Biochemist: The target is a DUF2358 domain-containing protein from Cyanobacteriota, possibly a single domain of it: MDILEQIRLDYERFPYDQSYHLYAEDVYFKDPLNQFRGVDRYRRMISFISHWFKDVDLQLHGIDYSSPSQIDTRWTLSWIAPVPWQPRMRIPGRSELGLGDDGKVISHIDYWDCSRLSVLKQLFAWRA

The starting binder is a nanobody: EVQLVESGGGLVQAGGSLRLSCVASGIILSKRLLAWYRQPPGNERDWVATINPNGTGYADSVKGRFTVSRDNAKNTLYLQMNSLEPEDTATYYCWDSSNDIWGQGTLVTVSS

The two are predicted to dock like this:
């Protein structure tokens, strides 16, 4: 199965049953809150999301190669946060998936189309 | 030691088809990220298509018209170019990402 199709399926079922075999063992991951190496650490991040976030939806808007060794995705992530007032969180963003010479993902960098502050405001928007 | 040689270029009428070949030595194509690039006359080299162990990708300008494939028995990468237009006129190059090695190129000319 082509890597683009596997990634499409991963987004549809996020955070479950992700295609970790597509990732290099020492993959570099970065988003606005996290930076680390290792597919095992990436698995633990996804596992945390699956256990604590409710009603998770990762909507894929587009996926394609932007260069011979990079796949770009555009998406919107939403979920219900695990706090008593249960706010519906929403982050529109994009990912840059860098490929190594064997076709595995060696870097995965998420960018948010909103600020970290705006996400924090969503968490507490109607608490006041 | 890694060597890439392109062939199959030539003159073709608009709407026609060509198949380019890239024969490799010193590497195993089925385990590599390789790409086709093209350089239009007087312009910079542009990415066209990529192939790797996990799939294929295409530049927007060629999607649906071009197909990259390989024959593992011949250690050869192909670029099937259909519905050719004059804007596809360029020297086409095969590229190996891990060694940053280019072939010599093959000229494709599409006449109107």
């Amino acid at each position: 199965m082509d890597i683009l199709e596997q990634i499409r399926l991963d987004y549809e079922r996020f955070p479950y049953d992700q295609s970790y075999h597509l990732y290099a063992e020492d993959v570099y991951f970065k988003d606005p809150l996290n930076q680390f190496r290792g597919v095992d650490r990436y698995r633990r991040m996804i596992s945390f999301i699956s256990h604590w976030f409710k009603d998770v939806d990762l909507q894929l808007h587009g996926i394609d190669y932007s260069s011979p060794s990079q796949i770009d995705t555009r998406w919107t992530l939403s979920w219900i946060a695990p706090v008593p007032w249960q706010p519906r969180m929403r982050i529109p963003g994009r990912s840059e998936l860098g490929l190594g010479d064997d076709g595995k993902v060696i870097s995965h960098i998420d960018y948010w189309d909103c600020s970290r502050l705006s996400v924090l405001k969503q968490l507490f928007a109607w608490r006041a | 030691e890694v060597q890439l040689v392109e062939s199959g270029g030539g003159l073709v009428q608009a709407g026609g088809s060509l198949r380019l070949s890239c024969v490799a030595s010193g590497i195993i194509l089925s385990k590599r990220l390789l790409a086709w690039y093209r350089q239009p006359p007087g312009n910079e080299r542009d990415w066209v298509a990529t192939i790797n162990p996990n799939g294929t990708g295409y530049a927007d300008s060629v999607k649906g018209r071009f197909t990259v494939s390989r024959d593992n028995a011949k250690n050869t990468l192909y670029l099937q170019m259909n519905s050719l237009e004059p804007e596809d006129t360029a020297t086409y190059y095969c590229w190996d990402s891990s060694n940053d090695i280019w072939g010599q190129g093959t000229l494709v000319t599409v006449s109107s």

Numbering sequentially along each chain, rather than by an antibody scheme, how does it sit?

Structural biologist: All the structures and binding effects here are predictions, not measurements. The target's loop residue Pro68 rests against the binder's Leu33, Ala35, Tyr37, Trp47, Thr50 and Trp95. In another target loop, Asp101 meets the binder's Arg32, Leu33 and Ser98. CDR2 also reaches target Asp2, Ile3, Tyr65, Asp102 and Gly103. In the framework, Lys63 forms a salt bridge with target Asp64, while the binder's Asp60 brings a like charge close to that aspartate.

Biochemist: What does Ser98Lys, in the binder's CDR3, do?

Structural biologist: The calculation favors it, so this mutant becomes the incumbent, the design on which edits build. Serine and lysine both lie against target Asp101. A positive charge plausibly suits that acidic neighbor, but no new salt bridge appears, so the contacts alone don't explain the gain.

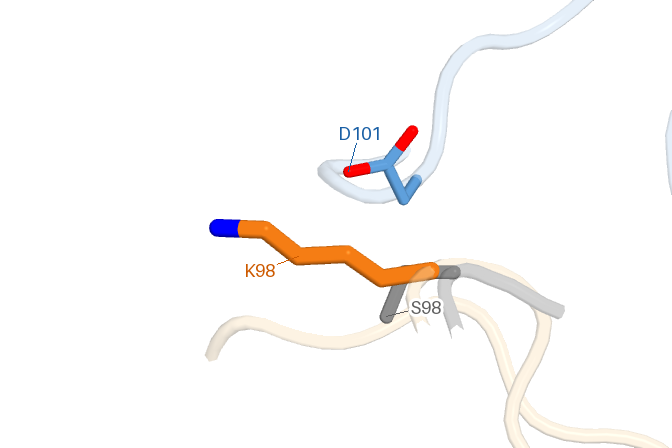
Ser98Lys beside target Asp101, with the old side chain gray, the new one orange and target residues blue. These views use one predicted model apiece and draw its polar contacts as dashes; the discussion ignores those that don't recur across predictions.

Biochemist: And Ser97Lys, next door?

Structural biologist: It is neither favored nor disfavored, and Ser97 stays. Serine only grazes target Asp101, whereas lysine forms a salt bridge with it and reaches target Ser69 and Gly100. However, the binder's Leu33 loses its packing against Asp101, which may offset the gain.

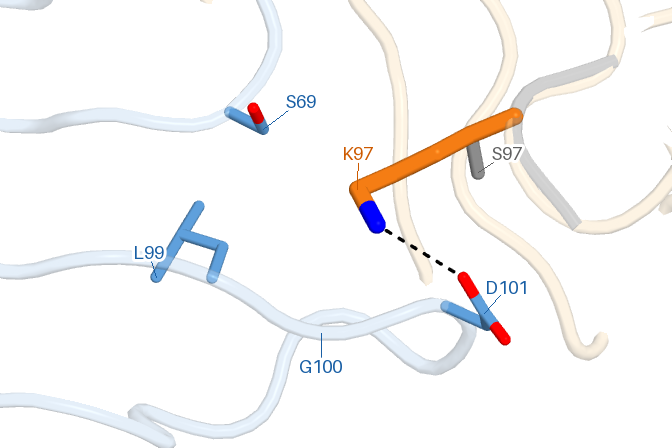
Ser97Lys with target Ser69, Leu99, Gly100 and Asp101.

Biochemist: How about Gly55Arg, in CDR2?

Structural biologist: That is strongly disfavored. The glycine lies at the edge of contact with target Asp2 and Tyr65, and with arginine the binder cannot be placed reliably. The loop may lack room for a side chain, or need a backbone shape that glycine adopts most easily.

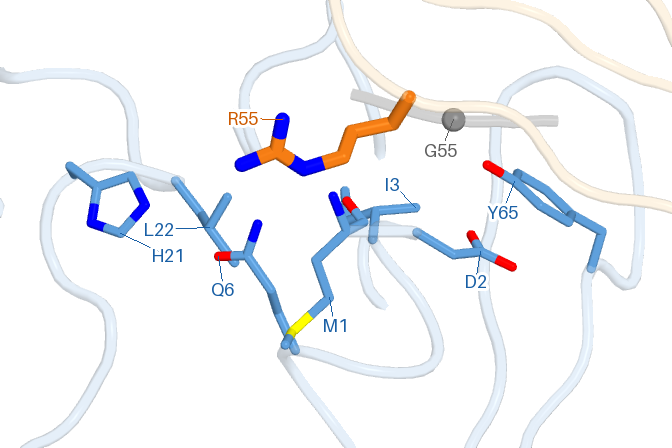
Gly55Arg with target residues including Asp2, Ile3 and Tyr65.

Biochemist: What happens with Asn52His, also in CDR2?

Structural biologist: This mutant is favored and becomes the incumbent, carrying His52 and Lys98. Histidine keeps asparagine's hydrogen bond to target Tyr65 and its contact with Gly103, and adds packing against the target's Ile3, in a helix, and Leu99, in a strand. The ring seems to fill a partly hydrophobic space while still offering a polar atom. That apparently outweighs the contacts lost between binder Leu33 and target Pro68, and between binder Thr50 and target Tyr65.

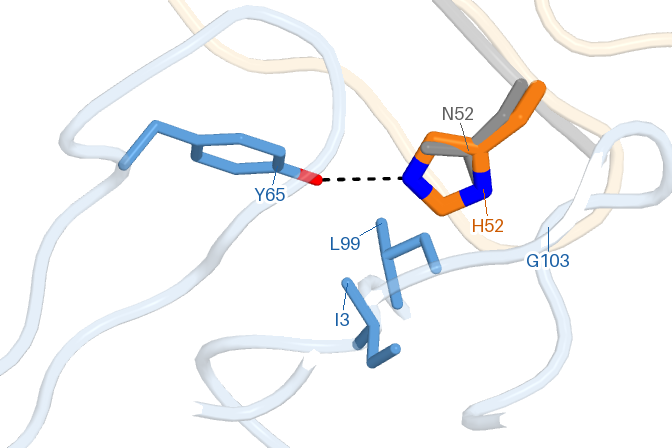
Asn52His among target Ile3, Tyr65, Leu99 and Gly103.

Biochemist: And Leu33Thr, in CDR1?

Structural biologist: The calculation disfavors it heavily. Leucine lies against target Ser69, Leu99 and Asp101. Threonine keeps the backbone pairing with Asp101 and even adds a hydrogen bond, but no longer reaches Ser69 or Leu99. The binder's Tyr37 and Trp95 also come away from target Pro68. Extra polar bonding seems a poor exchange for that packing.

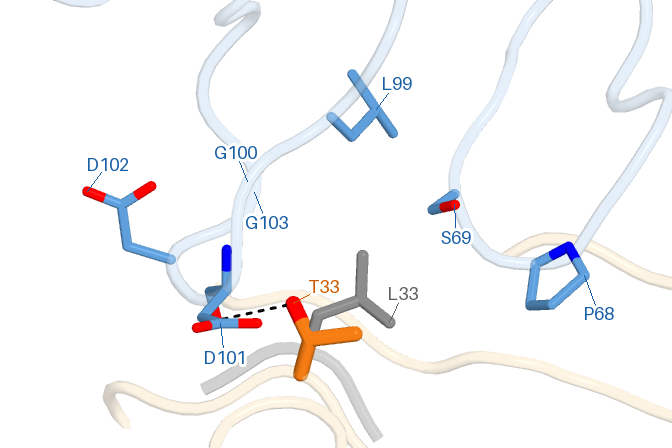
Leu33Thr with target residues including Pro68, Ser69, Leu99 and Asp101.

Biochemist: Back in CDR3, what about Lys98Thr?

Structural biologist: It comes out about level, so the incumbent keeps Lys98. Threonine stays against target Asp101 and adds a hydrogen bond to it, which may make up for the missing charge.

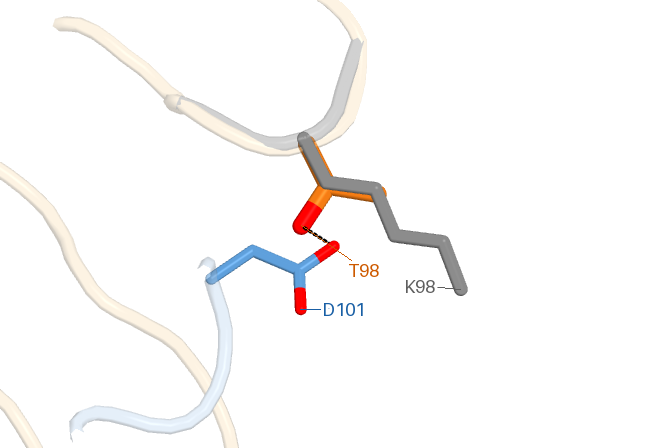
Lys98Thr next to target Asp101.

Biochemist: And Lys98Asn?

Structural biologist: The calculation has no real preference, and lysine stays. Asparagine preserves the contact with target Asp101 and adds a backbone hydrogen bond, while the binder's Ser97 also bonds to that aspartate. There seem to be several comparable ways to engage it.

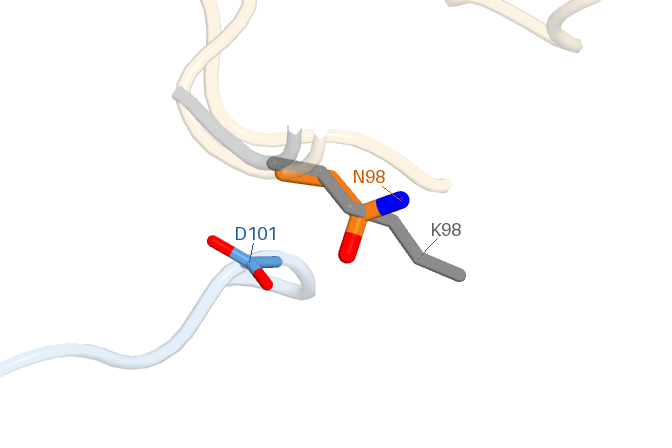
Lys98Asn alongside target Asp101.

Biochemist: How does Ser97Thr fare?

Structural biologist: Much like the incumbent, and it isn't carried forward. Either side chain only brushes target Asp101. The binder's Lys98 gains a salt bridge to that aspartate, yet here too an added ion pair brings no clear predicted benefit.

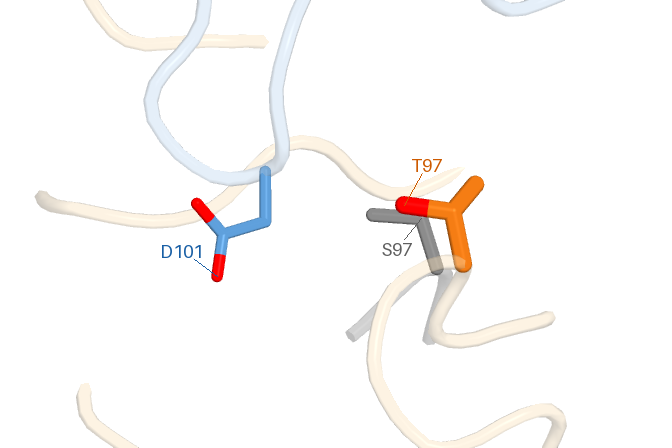
Ser97Thr near target Asp101.

Biochemist: What about Gly57Lys, in CDR2?

Structural biologist: It is disfavored by a wide margin. The glycine sits just at the fringe of target Tyr65. The mutant docks differently, with lysine against target Arg13 and Tyr16, hydrogen-bonded to the backbone of target Val56 and salt-bridged to target Asp57. Those contacts belong to another arrangement, and may mean that lysine fits the original one poorly.

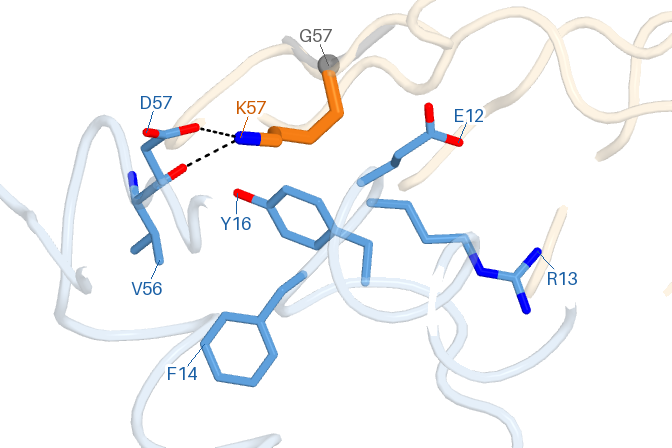
Gly57Lys, with the old binder laid onto the new pose, near target Arg13, Tyr16, Val56 and Asp57.

Biochemist: What does Lys98Ala do?

Structural biologist: It makes little difference, and the incumbent stands. Even alanine contacts target Asp101, with new hydrogen bonds to it from its own backbone and from binder Ser97. So neither length nor charge looks essential here, though why serine does less well remains unexplained.

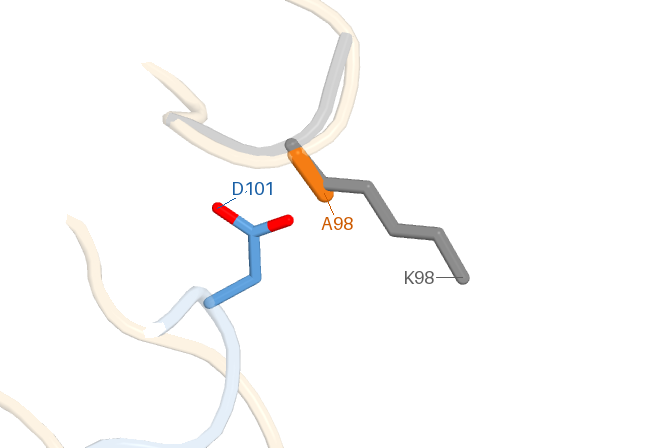
Lys98Ala beside target Asp101.

Biochemist: And Gly55Ser, in CDR2?

Structural biologist: The calculation strongly disfavors it. The incumbent's glycine skims target Asp2, Ile3 and Tyr65, while the mutant yields no trustworthy placement. Serine is small and neutral, so arginine's size and charge are unlikely to be the whole story at this position.

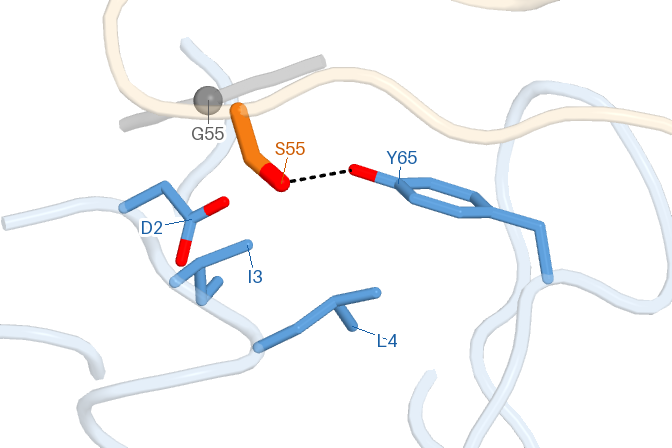
Gly55Ser with target Asp2, Ile3, Leu4 and Tyr65.

Biochemist: What comes of Thr50Lys, in the same CDR?

Structural biologist: It is sharply disfavored. Threonine rests on target Pro68 and hydrogen-bonds to its backbone. With lysine, the arrangement of the complex is uncertain. I infer that a long, charged side chain cannot reproduce that short-range fit.

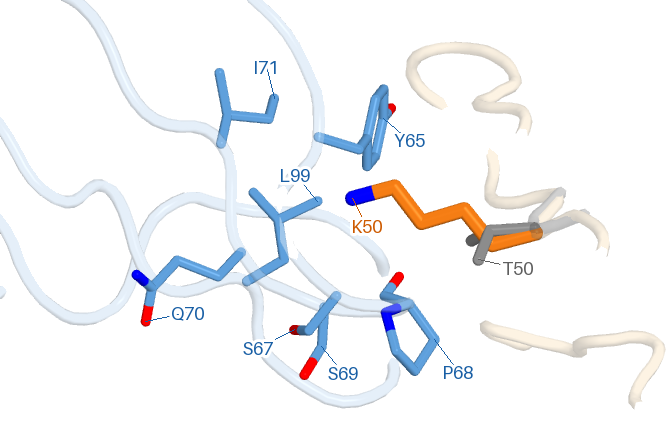
Thr50Lys, with the mutant laid onto the earlier design's pose, near target Tyr65, Ser67, Pro68 and Ser69.

Biochemist: How about His52Gln?

Structural biologist: The calculation disfavors it, so histidine stays. Glutamine retains the hydrogen bond to target Tyr65 and the packing against Leu99 and Gly103, but loses target Ile3. The binder's Asn54 also loses its hydrogen bond to the Gly103 backbone, although binder Thr50 regains Tyr65. Neither asparagine nor glutamine packs against Ile3 from here, which suggests that this contact is part of the ring's advantage.

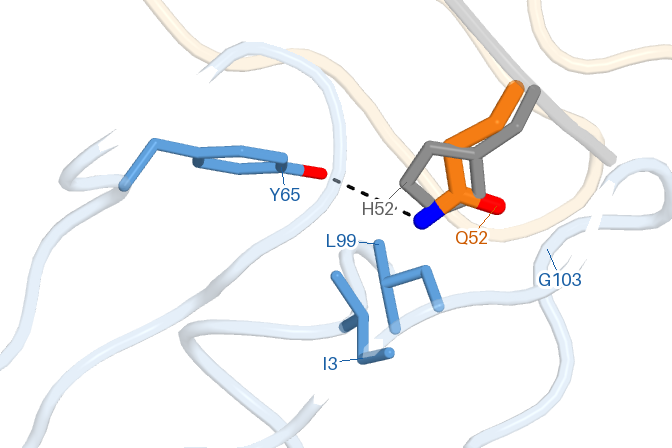
His52Gln among target Ile3, Tyr65, Leu99 and Gly103.

Biochemist: And Gly55Val?

Structural biologist: Heavily disfavored. Glycine's glancing approach to target Asp2, Ile3 and Tyr65 again gives way to a complex that cannot be modelled with confidence. Charged, polar and hydrophobic replacements all behave alike, pointing to a need for glycine's compactness or backbone freedom, though the predictions can't separate the two.

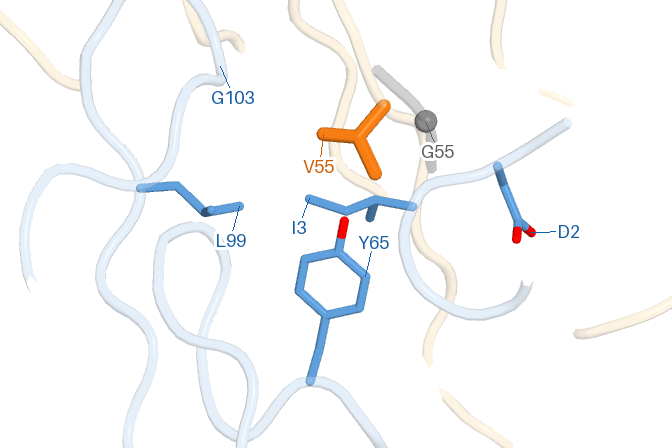
Gly55Val with target Asp2, Ile3, Tyr65, Leu99 and Gly103.

Biochemist: In CDR1, what does Leu33Phe do?

Structural biologist: It is strongly disfavored by the calculation. Phenylalanine keeps leucine's partners and adds target Pro68, but the binder's Tyr37 and Thr50 lose their packing against that proline, and binder His52 loses target Ile3. New hydrogen bonds, from binder Thr56 to target Tyr65 and from binder Ser97 to target Asp101, don't rescue it. The larger ring may push its neighbors out of place.

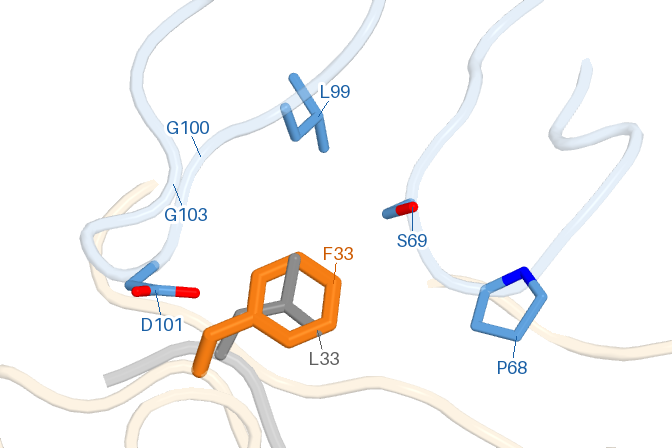
Leu33Phe with target residues including Pro68, Ser69, Leu99 and Asp101.

Biochemist: And Lys31Leu, in the same loop?

Structural biologist: The result is essentially unchanged, and Lys31 remains. Both residues make only marginal contact with target Asp101 and Asp102, so the position is probably too peripheral for its charge to matter much.

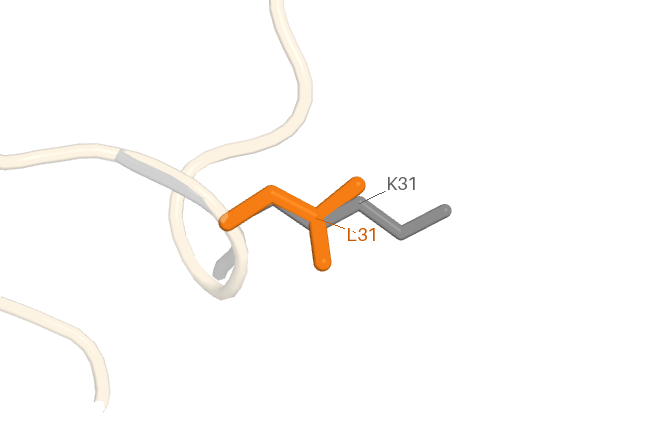
Lys31Leu, with no target residue close enough to be drawn.

Biochemist: What about Thr56Phe, in CDR2?

Structural biologist: The calculation favors neither over the other, so threonine stays. This position hydrogen-bonds to target Asp2 through its backbone, which phenylalanine also does, and the ring finds no additional partner. That probably explains the tolerance.

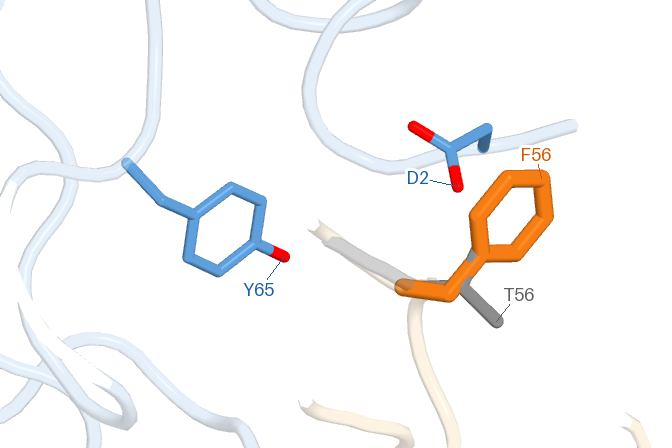
Thr56Phe near target Asp2 and Tyr65.

Biochemist: Which design comes out best overall?

Structural biologist: The Asn52His/Ser98Lys mutant, which is strongly favored over the start and has a confidently predicted interface: EVQLVESGGGLVQAGGSLRLSCVASGIILSKRLLAWYRQPPGNERDWVATIHPNGTGYADSVKGRFTVSRDNAKNTLYLQMNSLEPEDTATYYCWDSKNDIWGQGTLVTVSS

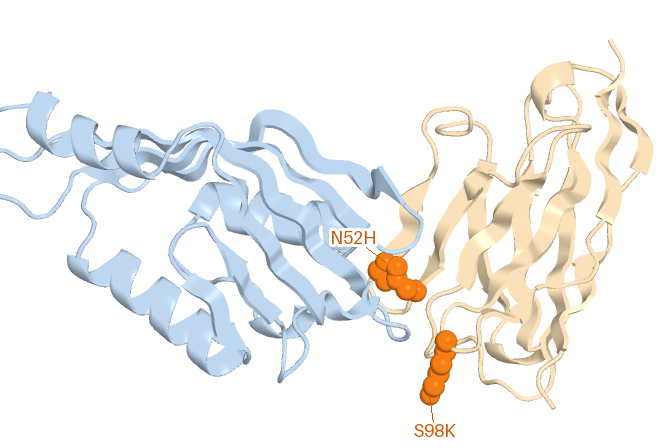
The whole final complex, with the target pale blue, the binder pale orange and the Asn52His/Ser98Lys side chains as orange spheres.

Biochemist: So what does this target want from a binder?

Structural biologist: The predictions favor a close fit around target Pro68, supplied by the binder's aromatic Tyr37, Trp47 and Trp95 and its short, hydrogen-bonding Thr50. They favor leucine at binder position 33, reaching target Ser69 and Leu99, over both a smaller polar residue and a larger aromatic one. At position 52 they favor histidine, which bonds to target Tyr65 while packing against Ile3 and Leu99. The binder's Pro53, Asn54 and Lys63 also make contacts, but their importance, like that of the aromatics, is untested by edits.

Near target Asp101 there is more latitude. Lysine is favored over serine at binder position 98, yet threonine, asparagine and alanine do about as well as lysine. Binder positions 31, 56 and 97 tolerate the replacements tried without a clear gain.

The predictions argue against replacing the binder's Gly55, putting lysine at its position 50 or 57, and accepting extra hydrogen bonds or salt bridges at the expense of established packing.